# Minibinder mutations against a Porphyromonas lasso peptide biosynthesis protein

The target was a lasso peptide biosynthesis protein from Porphyromonas, or possibly one domain of it.

Target sequence: MIRMPVHYQGDVYFFEGITGSLMRRPAKPTDAVVPTIGGIAGKCLSEVTDPYLLRGRALPTTPQRIALGVRLYASILTWLCRHAFPLGRLWAKIPLRCYPDAGVATRVYYKLYPGEQQRNLCLPRAFFARSTSRRFRKHGAMFVGAFLPSVQMHAWVLEDGMHADYYDNNWVNYAPVAIFR

Starting minibinder: MVYEQAKKKFEGIKKYIEENPDKKDFNFDVYIDPSKPAVLNLLRTLLAYYFDVEFPGSDAEKMIQYIHVRVRD

Here is the predicted structure of the unmutated complex.
């Protein structure tokens, strides 16, 4: 996880990696920007397309059937991310790589948890896309961000220069505070 | 509108980096209207996707965001 804390209106916004929560605290005079630049070798740069154009592009194909192993993986991931985030984060390191891209992976996750079941599931959804996409390791980045000046959290994935969640057009309104590669 | 503003700033930064291939580290003073935080948010995401970036501070009176960019090896 790469941290990018955000200073906004006298506060510092950051992602707390133990609880999986977005946090805010008053800025301190000792809050020096710690260099997070250490080189992320091996990532291939991709041209980012218009994030709003995803609404006008062809939808990713959703598999007709979802393997039992993937259903179990997603169920455990979702429960851990909601109730024991450090364990969910460790679970998400198991790479299934069973889908061609993060767009398909995201559509699969929405099929597993349709409609209102998606409330507060942005973290497990993004981790699922990261873990099950064959392209993510080389072409993807997962972001966690804040809707300033609140601690309302969102998580999203860019892969091959495109936003993976075809129906989410709100990601551009969130200030990124952490990256998972 | 937000996308177009952020994209324009991002492409300007990218072009400047491309015109200076012998440099690895860059500092930019970017004009950002603080009443339109979505432009900065999108710019941060675009820059962080392609580069190693830091946001060392801002000057609210001048409406400037300071951005340090390092080109990945």
């Amino acid at each position: 996880m790469i941290r990018m804390p955000v200073h906004y209106q006298g506060d510092v916004y950051f992602f707390e990696g133990i609880t999986g929560s977005l946090m805010r605290r008053p800025a301190k005079p000792t809050d020096a920007v710690v260099p997070t630049i250490g080189g992320i070798a091996g990532k291939c740069l991709s041209e980012v397309t218009d994030p709003y154009l995803l609404r006008g592009r062809a939808l990713p194909t959703t598999p007709q059937r979802i393997a039992l192993g993937v259903r179990l993986y997603a169920s455990i991931l979702t429960w851990l991310c909601r109730h024991a985030f450090p364990l969910g984060r460790l679970w998400a390191k198991i790479p299934l790589r069973c889908y061609p891209d993060a767009g398909v992976a995201t559509r699969v996750y929405y099929k597993l948890y349709p409609g209102e079941q998606q409330r507060n599931l942005c973290l497990p959804r993004a981790f699922f896309a990261r873990s099950t996409s064959r392209r993510f390791r080389k072409h993807g980045a997962m972001f966690v961000g804040a809707f300033l000046p609140s601690v309302q959290m969102h998580a999203w994935v860019l892969e091959d220069g495109m936003h993976a969640d075809y129906y989410d057009n709100n990601w551009v309104n969130y200030a990124p505070v952490a990256i998972f590669r | 509108m937000v996308y177009e503003q952020a994209k324009k700033k991002f492409e300007g930064i990218k072009k400047y980096i491309e015109e200076n291939p012998d440099k690895k580290d860059f500092n930019f003073d970017v004009y950002i209207d603080p009443s339109k935080p979505a432009v900065l948010n999108l710019l941060r995401t675009l820059l962080a996707y392609y580069f190693d970036v830091e946001f060392p501070g801002s000057d609210a009176e001048k409406m400037i965001q300071y951005i340090h960019v390092r080109v990945r090896d």

All structures and outcomes here were computed with a predictive model, and none was measured in an assay.

## Helix 1 and the first half of helix 2

The first variant, K7Y, was a better predicted binder than the starting design. Lys7, in the binder's helix 1, had made no consistent contact, whereas the tyrosine grazed target Arg55 and the binder settled into a shifted pose. An aromatic ring may be a more suitable neighbour for arginine than another positive charge, although so light a contact hardly explained the gain. K7Y was carried forward.

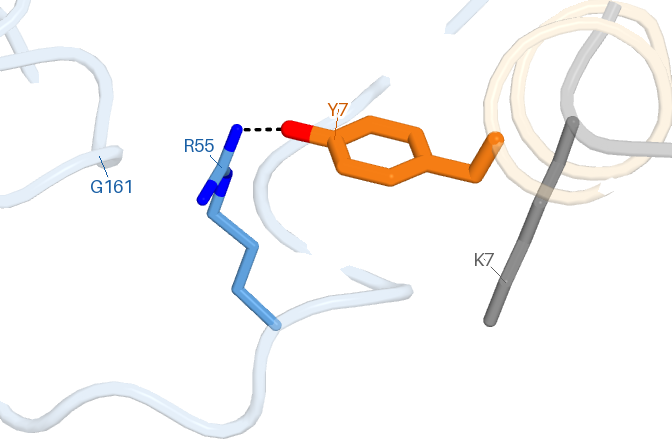
K7Y with target Arg55 and Gly161, showing the old side chain in gray, the new one in orange and the target's residues in blue. In every panel, a dashed line is a polar contact in that particular model; the text follows the consensus of the predictions, so the two can differ.

With L42I, in helix 2, the modelled interaction got stronger. Isoleucine lay against target Trp171 and Val172, just as leucine had. Elsewhere, binder Pro34 met target Ile37, and target Arg181 gained a hydrogen bond to the backbone of binder Phe51 and a salt bridge with binder Asp52. Moving the side chain's branch closer to the backbone may have seated the helix better while keeping the contact hydrophobic. This variant became the best design so far.

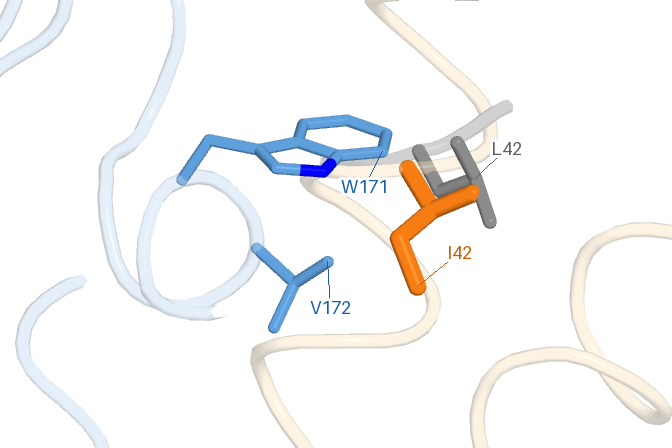
L42I beside target Trp171 and Val172.

V2A and P37L, made together, scored below the best design so far. In helix 1, Val2 had brushed target Val48, and the smaller alanine had no regular partner. In helix 2, Pro37 had rested on target Ile40, while leucine reached target Tyr8 in a shifted pose. Binder Tyr16 took up the contact with Ile40, but binder Ala38 left target Val172 and binder Arg44 lost its hydrogen bond to the backbone of target Met4. The new packing apparently did not repay these losses. Neither mutation was tested alone, and both were dropped.

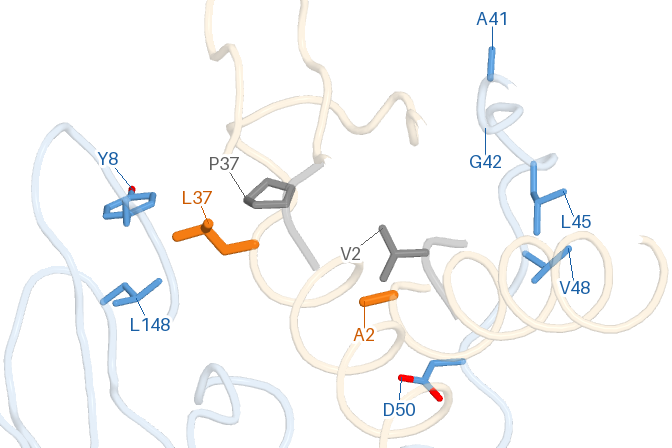
P37L and V2A, with nearby target residues including Tyr8, Leu45, Val48 and Asp50.

## The body of helix 2 and the loop after it

L46M left the predicted binding about the same. Binder Leu46 had only skimmed target Leu158, and the longer, more flexible methionine leaned on target Tyr52 instead. The salt bridge from binder Asp52 to target Arg181 disappeared. The position seemed to accept either hydrophobic side chain, and leucine stayed.

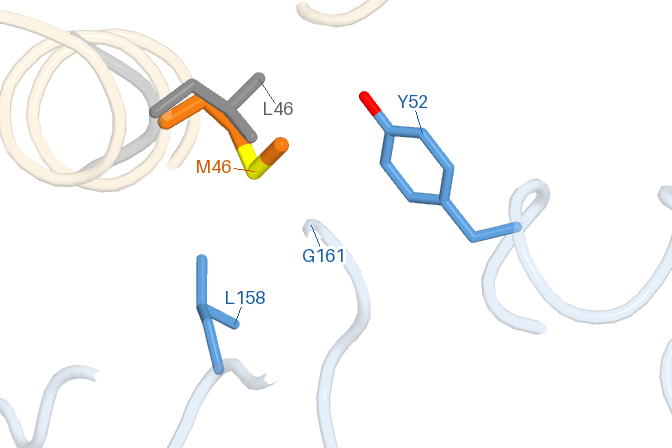
L46M near target Tyr52, Leu158 and Gly161.

The pair I42Q and A48F greatly underperformed the best design so far in silico. Binder Ile42 had covered target Trp171 and Val172, while binder Ala48 had sat against target Met4 and hydrogen-bonded through its backbone to target Arg181. The variant could not be placed reliably on the target, so there were no new contacts to read. A polar amide on a hydrophobic patch and a large ring in place of a methyl group were both plausible causes. Neither mutation was kept.

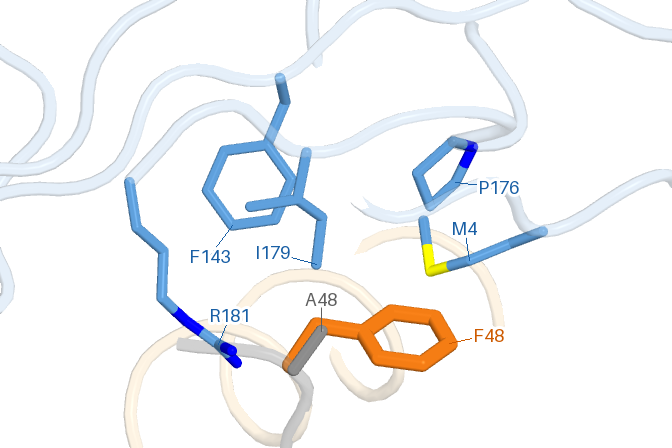
A48F among target Met4, Phe143, Pro176, Ile179 and Arg181.

T45S was expected to reduce affinity sharply. Binder Thr45, in the middle of helix 2, had nestled among target Phe143, Trp156, Leu158 and Trp171, and with serine the model found no convincing binding mode. Serine keeps the hydroxyl but lacks threonine's methyl group, which suggested that this small piece of nonpolar bulk was needed to fill the largely aromatic pocket. Threonine was retained.

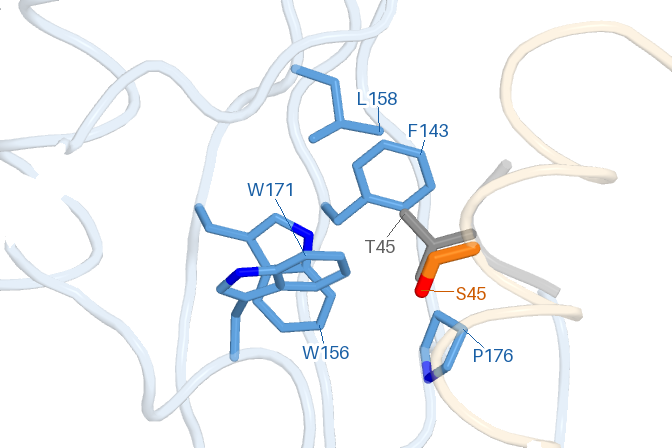
T45S surrounded by target Phe143, Trp156, Leu158, Trp171 and Pro176.

In the loop after helix 2, S58I gave a poorer predicted binder and was set aside. Binder Ser58 had lightly touched target Pro35, but isoleucine found no lasting contact, so its hydrophobic surface went unused at the interface. The pose shifted, and binder Tyr49 picked up packing on target Phe143 and a backbone hydrogen bond to target Arg181. Meanwhile binder Pro34 left target Ile37, and binder Arg44 lost its hold on target Met4 and Val34. The cost probably came from this wider rearrangement.

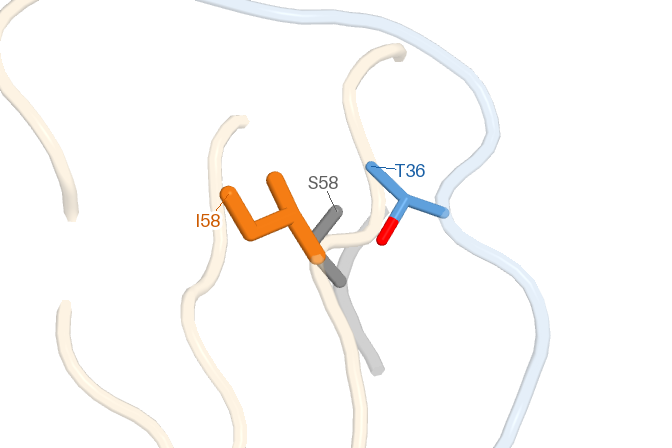
S58I near target Thr36, with the old binder superimposed on the new pose.

I42Q on its own scored far below the best design so far. Glutamine still reached target Val172 but no longer packed on Trp171. Val172 in turn lost its contact with binder Ala38 and its backbone hydrogen bond with binder Asn41, and the binder's Asp52 salt bridge to target Arg181 also went. Since leucine and isoleucine had both covered the tryptophan, the patch appeared to need a nonpolar partner. I42Q could therefore have accounted for the earlier double mutant's result, leaving the effect of A48F unknown. Ile42 remained.

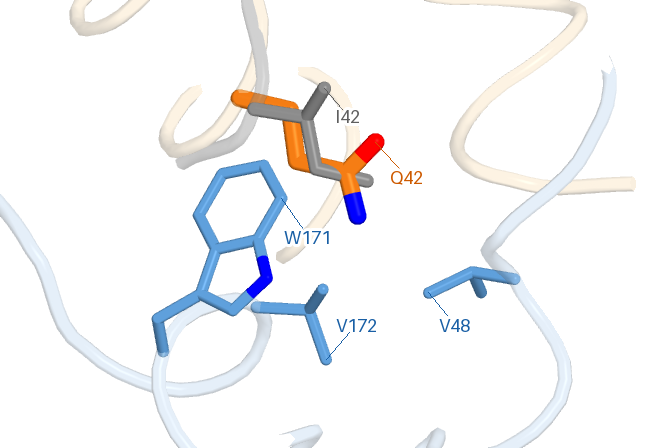
I42Q with target Val48, Trp171 and Val172.

## Hydrogen bonds from helix 2 to the target backbone

Y49W made the modelled interaction much weaker. Binder Tyr49, at the far end of helix 2, had hydrogen-bonded to the backbone of target His139, Asp160 and Gly161 while packing against His139, Gly140, Ala141, Leu158 and Gly161. Tryptophan still packed in this site and reached Phe143, but of those hydrogen bonds it kept only the one to His139. Binder Tyr3 and Ala48 gained contacts, while binder Pro34 and Arg44 lost some. A tyrosine hydroxyl can both donate and accept hydrogen bonds, and the bulkier indole, which only donates, probably could not match it. The mutation was discarded.

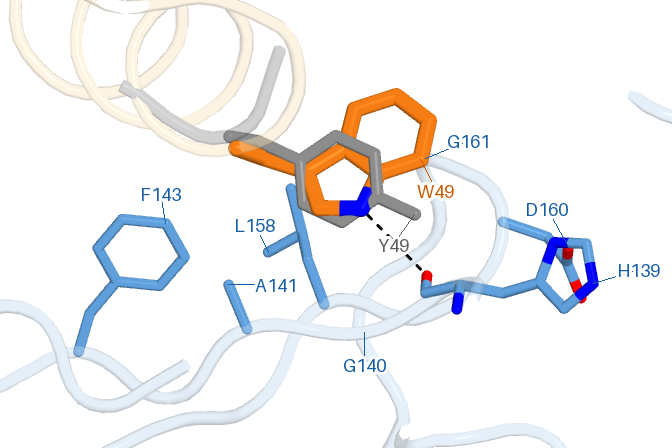
Y49W amid target His139, Gly140, Ala141, Phe143, Leu158, Asp160 and Gly161.

Combining R44P with R72M produced a far poorer predicted binder, and neither was adopted. Binder Arg44 had hydrogen-bonded to the backbone of target Met4 and Pro176 and lain along Val34 and Pro176. Binder Arg72, in a loop, had rested against target Arg181 despite their like charges. No trustworthy pose emerged for the variant. Proline cannot make arginine's hydrogen bonds and tends to break a helix, so R44P was the likelier cause, though the two mutations were not separated.

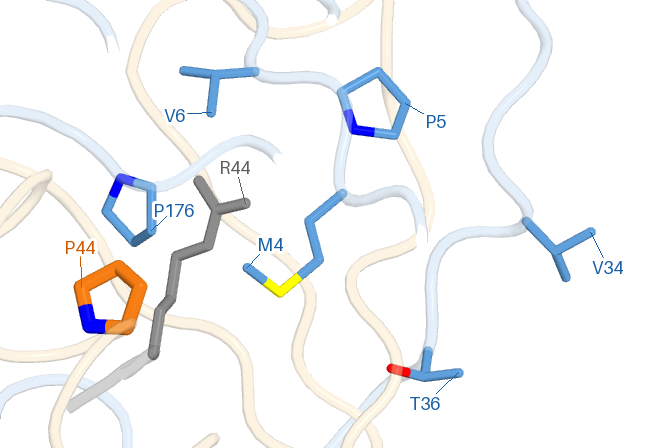
R44P with target residues including Met4, Val6, Val34 and Pro176.

Y49E together with F51Y fell far below the best design so far in silico. The mutations replaced the binder's hydrogen-bonding Tyr49 and added a hydroxyl to loop residue Phe51, whose backbone had bonded to target Arg181. The model could not settle on a binding position. Glutamate would remove the ring and bring a negative charge close to target Glu159 and Asp160, which was a plausible explanation, but F51Y may also have contributed. Both were dropped.

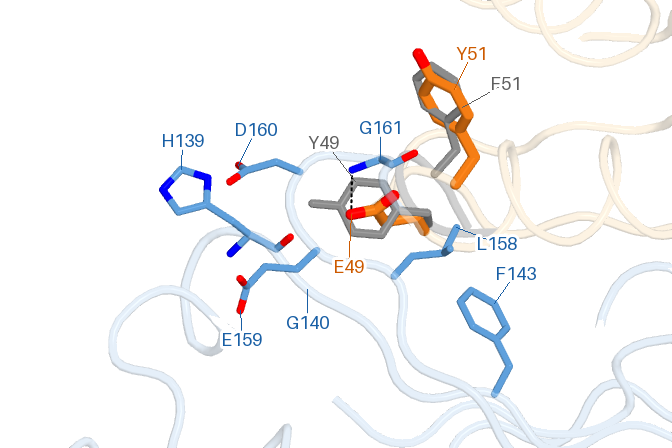
Y49E and F51Y, with target residues including His139, Phe143, Leu158, Glu159 and Asp160.

## The binder's N-terminus

Y3D and P34E, introduced together, outperformed the best design so far in silico. Tyr3, in the binder's helix 1, had packed against target Pro51 and Trp171. Aspartate instead lay against target Val48 and Thr49, and hydrogen-bonded to the Thr49 side chain and the backbone of Thr49 and Asp50. Around it, binder Met1 met target Glu47, binder Val2 formed a main-chain hydrogen bond with that same residue, and binder Tyr7 packed on target Arg55.

In the binder's loop, Glu34 only grazed target Ile37, where proline had packed. Contacts from binder Arg44 and Phe55 to target Val34 were lost, as was the binder's Asp52 salt bridge. A short carboxylate is well suited to accepting hydrogen bonds from a loop backbone, so the contacts pointed to Y3D, but no variant isolated it. Both mutations were carried forward.

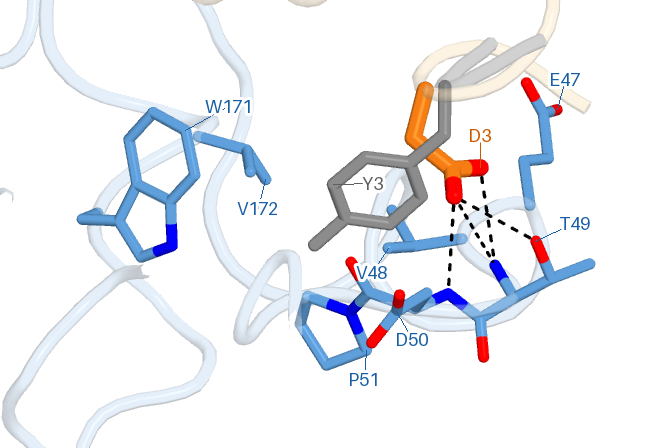
Y3D beside target Glu47, Val48, Thr49, Asp50, Pro51 and Trp171.

M1W was expected to lower affinity relative to this new best design. Binder Met1 had lain against target Glu47 and Thr49, whereas tryptophan packed on target Arg55 in a shifted pose. Binder Val2 lost its hydrogen bond and packing with Glu47, and binder Asp3 came away from target Val48. The Asp52 salt bridge returned, and binder Val53 and Glu61 found partners, but these seemingly did not offset the loosened N-terminus. Methionine was kept.

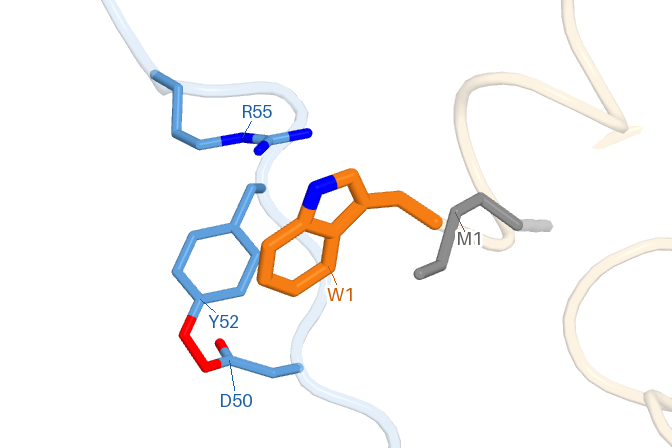
M1W near target Asp50, Tyr52 and Arg55, with the old binder superimposed on the new pose.

## Around target Arg181

With Y49A and R72L, the modelled interaction weakened greatly. Binder Ala49 made none of tyrosine's hydrogen bonds and only skimmed target Ala141, Phe143, Leu158 and Arg181. Binder Leu72 removed the like-charge pairing with Arg181 but hardly touched that residue. Any electrostatic relief was probably outweighed by emptying the tyrosine site, in line with the other substitutions at position 49, although R72L was not tested alone. Neither mutation was retained.

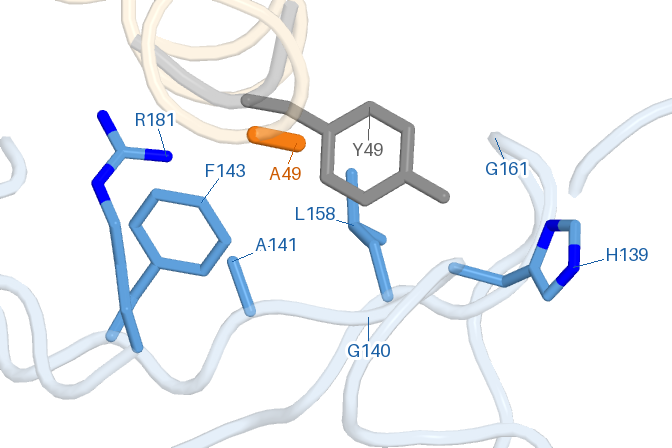
Y49A with target residues including His139, Ala141, Phe143, Leu158, Gly161 and Arg181.

F51M scored well below the best design so far, a large drop, and was rejected. The backbone of binder Phe51 had hydrogen-bonded to target Arg181, which methionine only brushed. As the pose shifted, binder Tyr49 gained packing on target Phe143, but binder Met1 and Val2 lost contacts with the target's Glu47–Thr49 loop. The contacts did not explain why the side chain mattered so much. Its ring may have supported the binder's own fold.

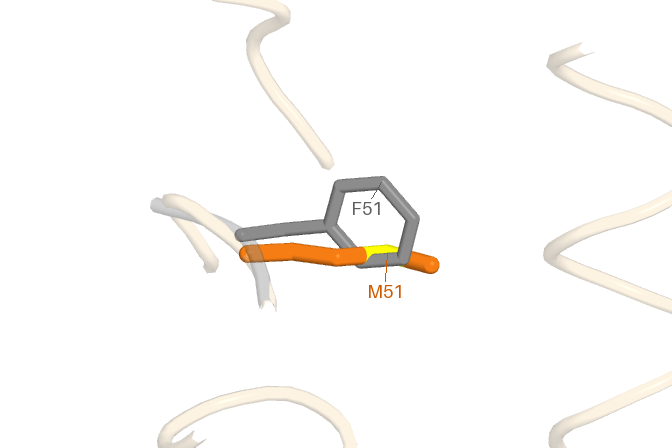
F51M with the old binder superimposed on the new pose, and no target residue near enough to be drawn.

## The overall best design

The best design carried Y3D, K7Y, P34E and L42I. It was a far better predicted binder than the starting design, and its interface was modelled with confidence.

Final sequence: MVDEQAYKKFEGIKKYIEENPDKKDFNFDVYIDESKPAVLNILRTLLAYYFDVEFPGSDAEKMIQYIHVRVRD

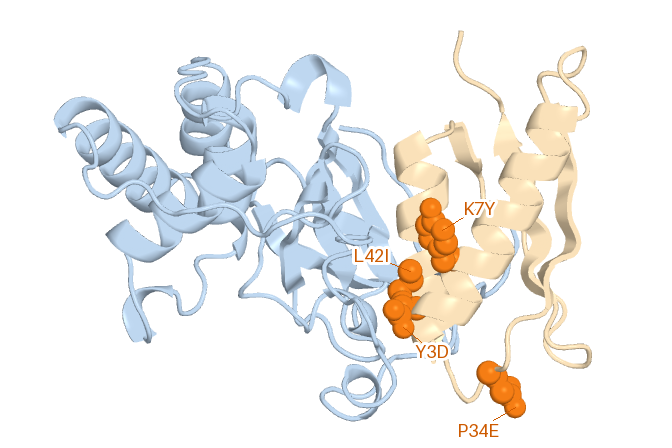
The whole final complex, with the target in pale blue, the binder in pale orange and the side chains that differ from the start as orange spheres.

## What the target wants from a binder

The predictions favored an interface built on the binder's helix 2. Position 42 wanted a nonpolar side chain over target Trp171 and Val172, with isoleucine ahead of leucine. Position 45 wanted threonine in the pocket formed by target Phe143, Trp156, Leu158 and Trp171. Position 49 wanted tyrosine, which combined ring packing with hydrogen bonds to the target backbone at His139, Asp160 and Gly161. Binder Arg44 and Ala48 also made close contacts, though they were changed only in pairs, and position 46 accepted leucine or methionine.

A second anchor joined binder Met1, Val2 and Asp3 to the target's Glu47–Asp50 loop, with binder Tyr7 against target Arg55. The evidence for Asp3 was shared with Glu34. Phenylalanine was favored over methionine at position 51, while the Asp52 salt bridge appeared dispensable.

The predictions argued against glutamine at binder position 42, serine at 45, any tested replacement of Tyr49 and, by inference, proline at 44. Added hydrophobic bulk at the edges, as in M1W and S58I, was also disfavored, apparently because it shifted the pose at the expense of established contacts.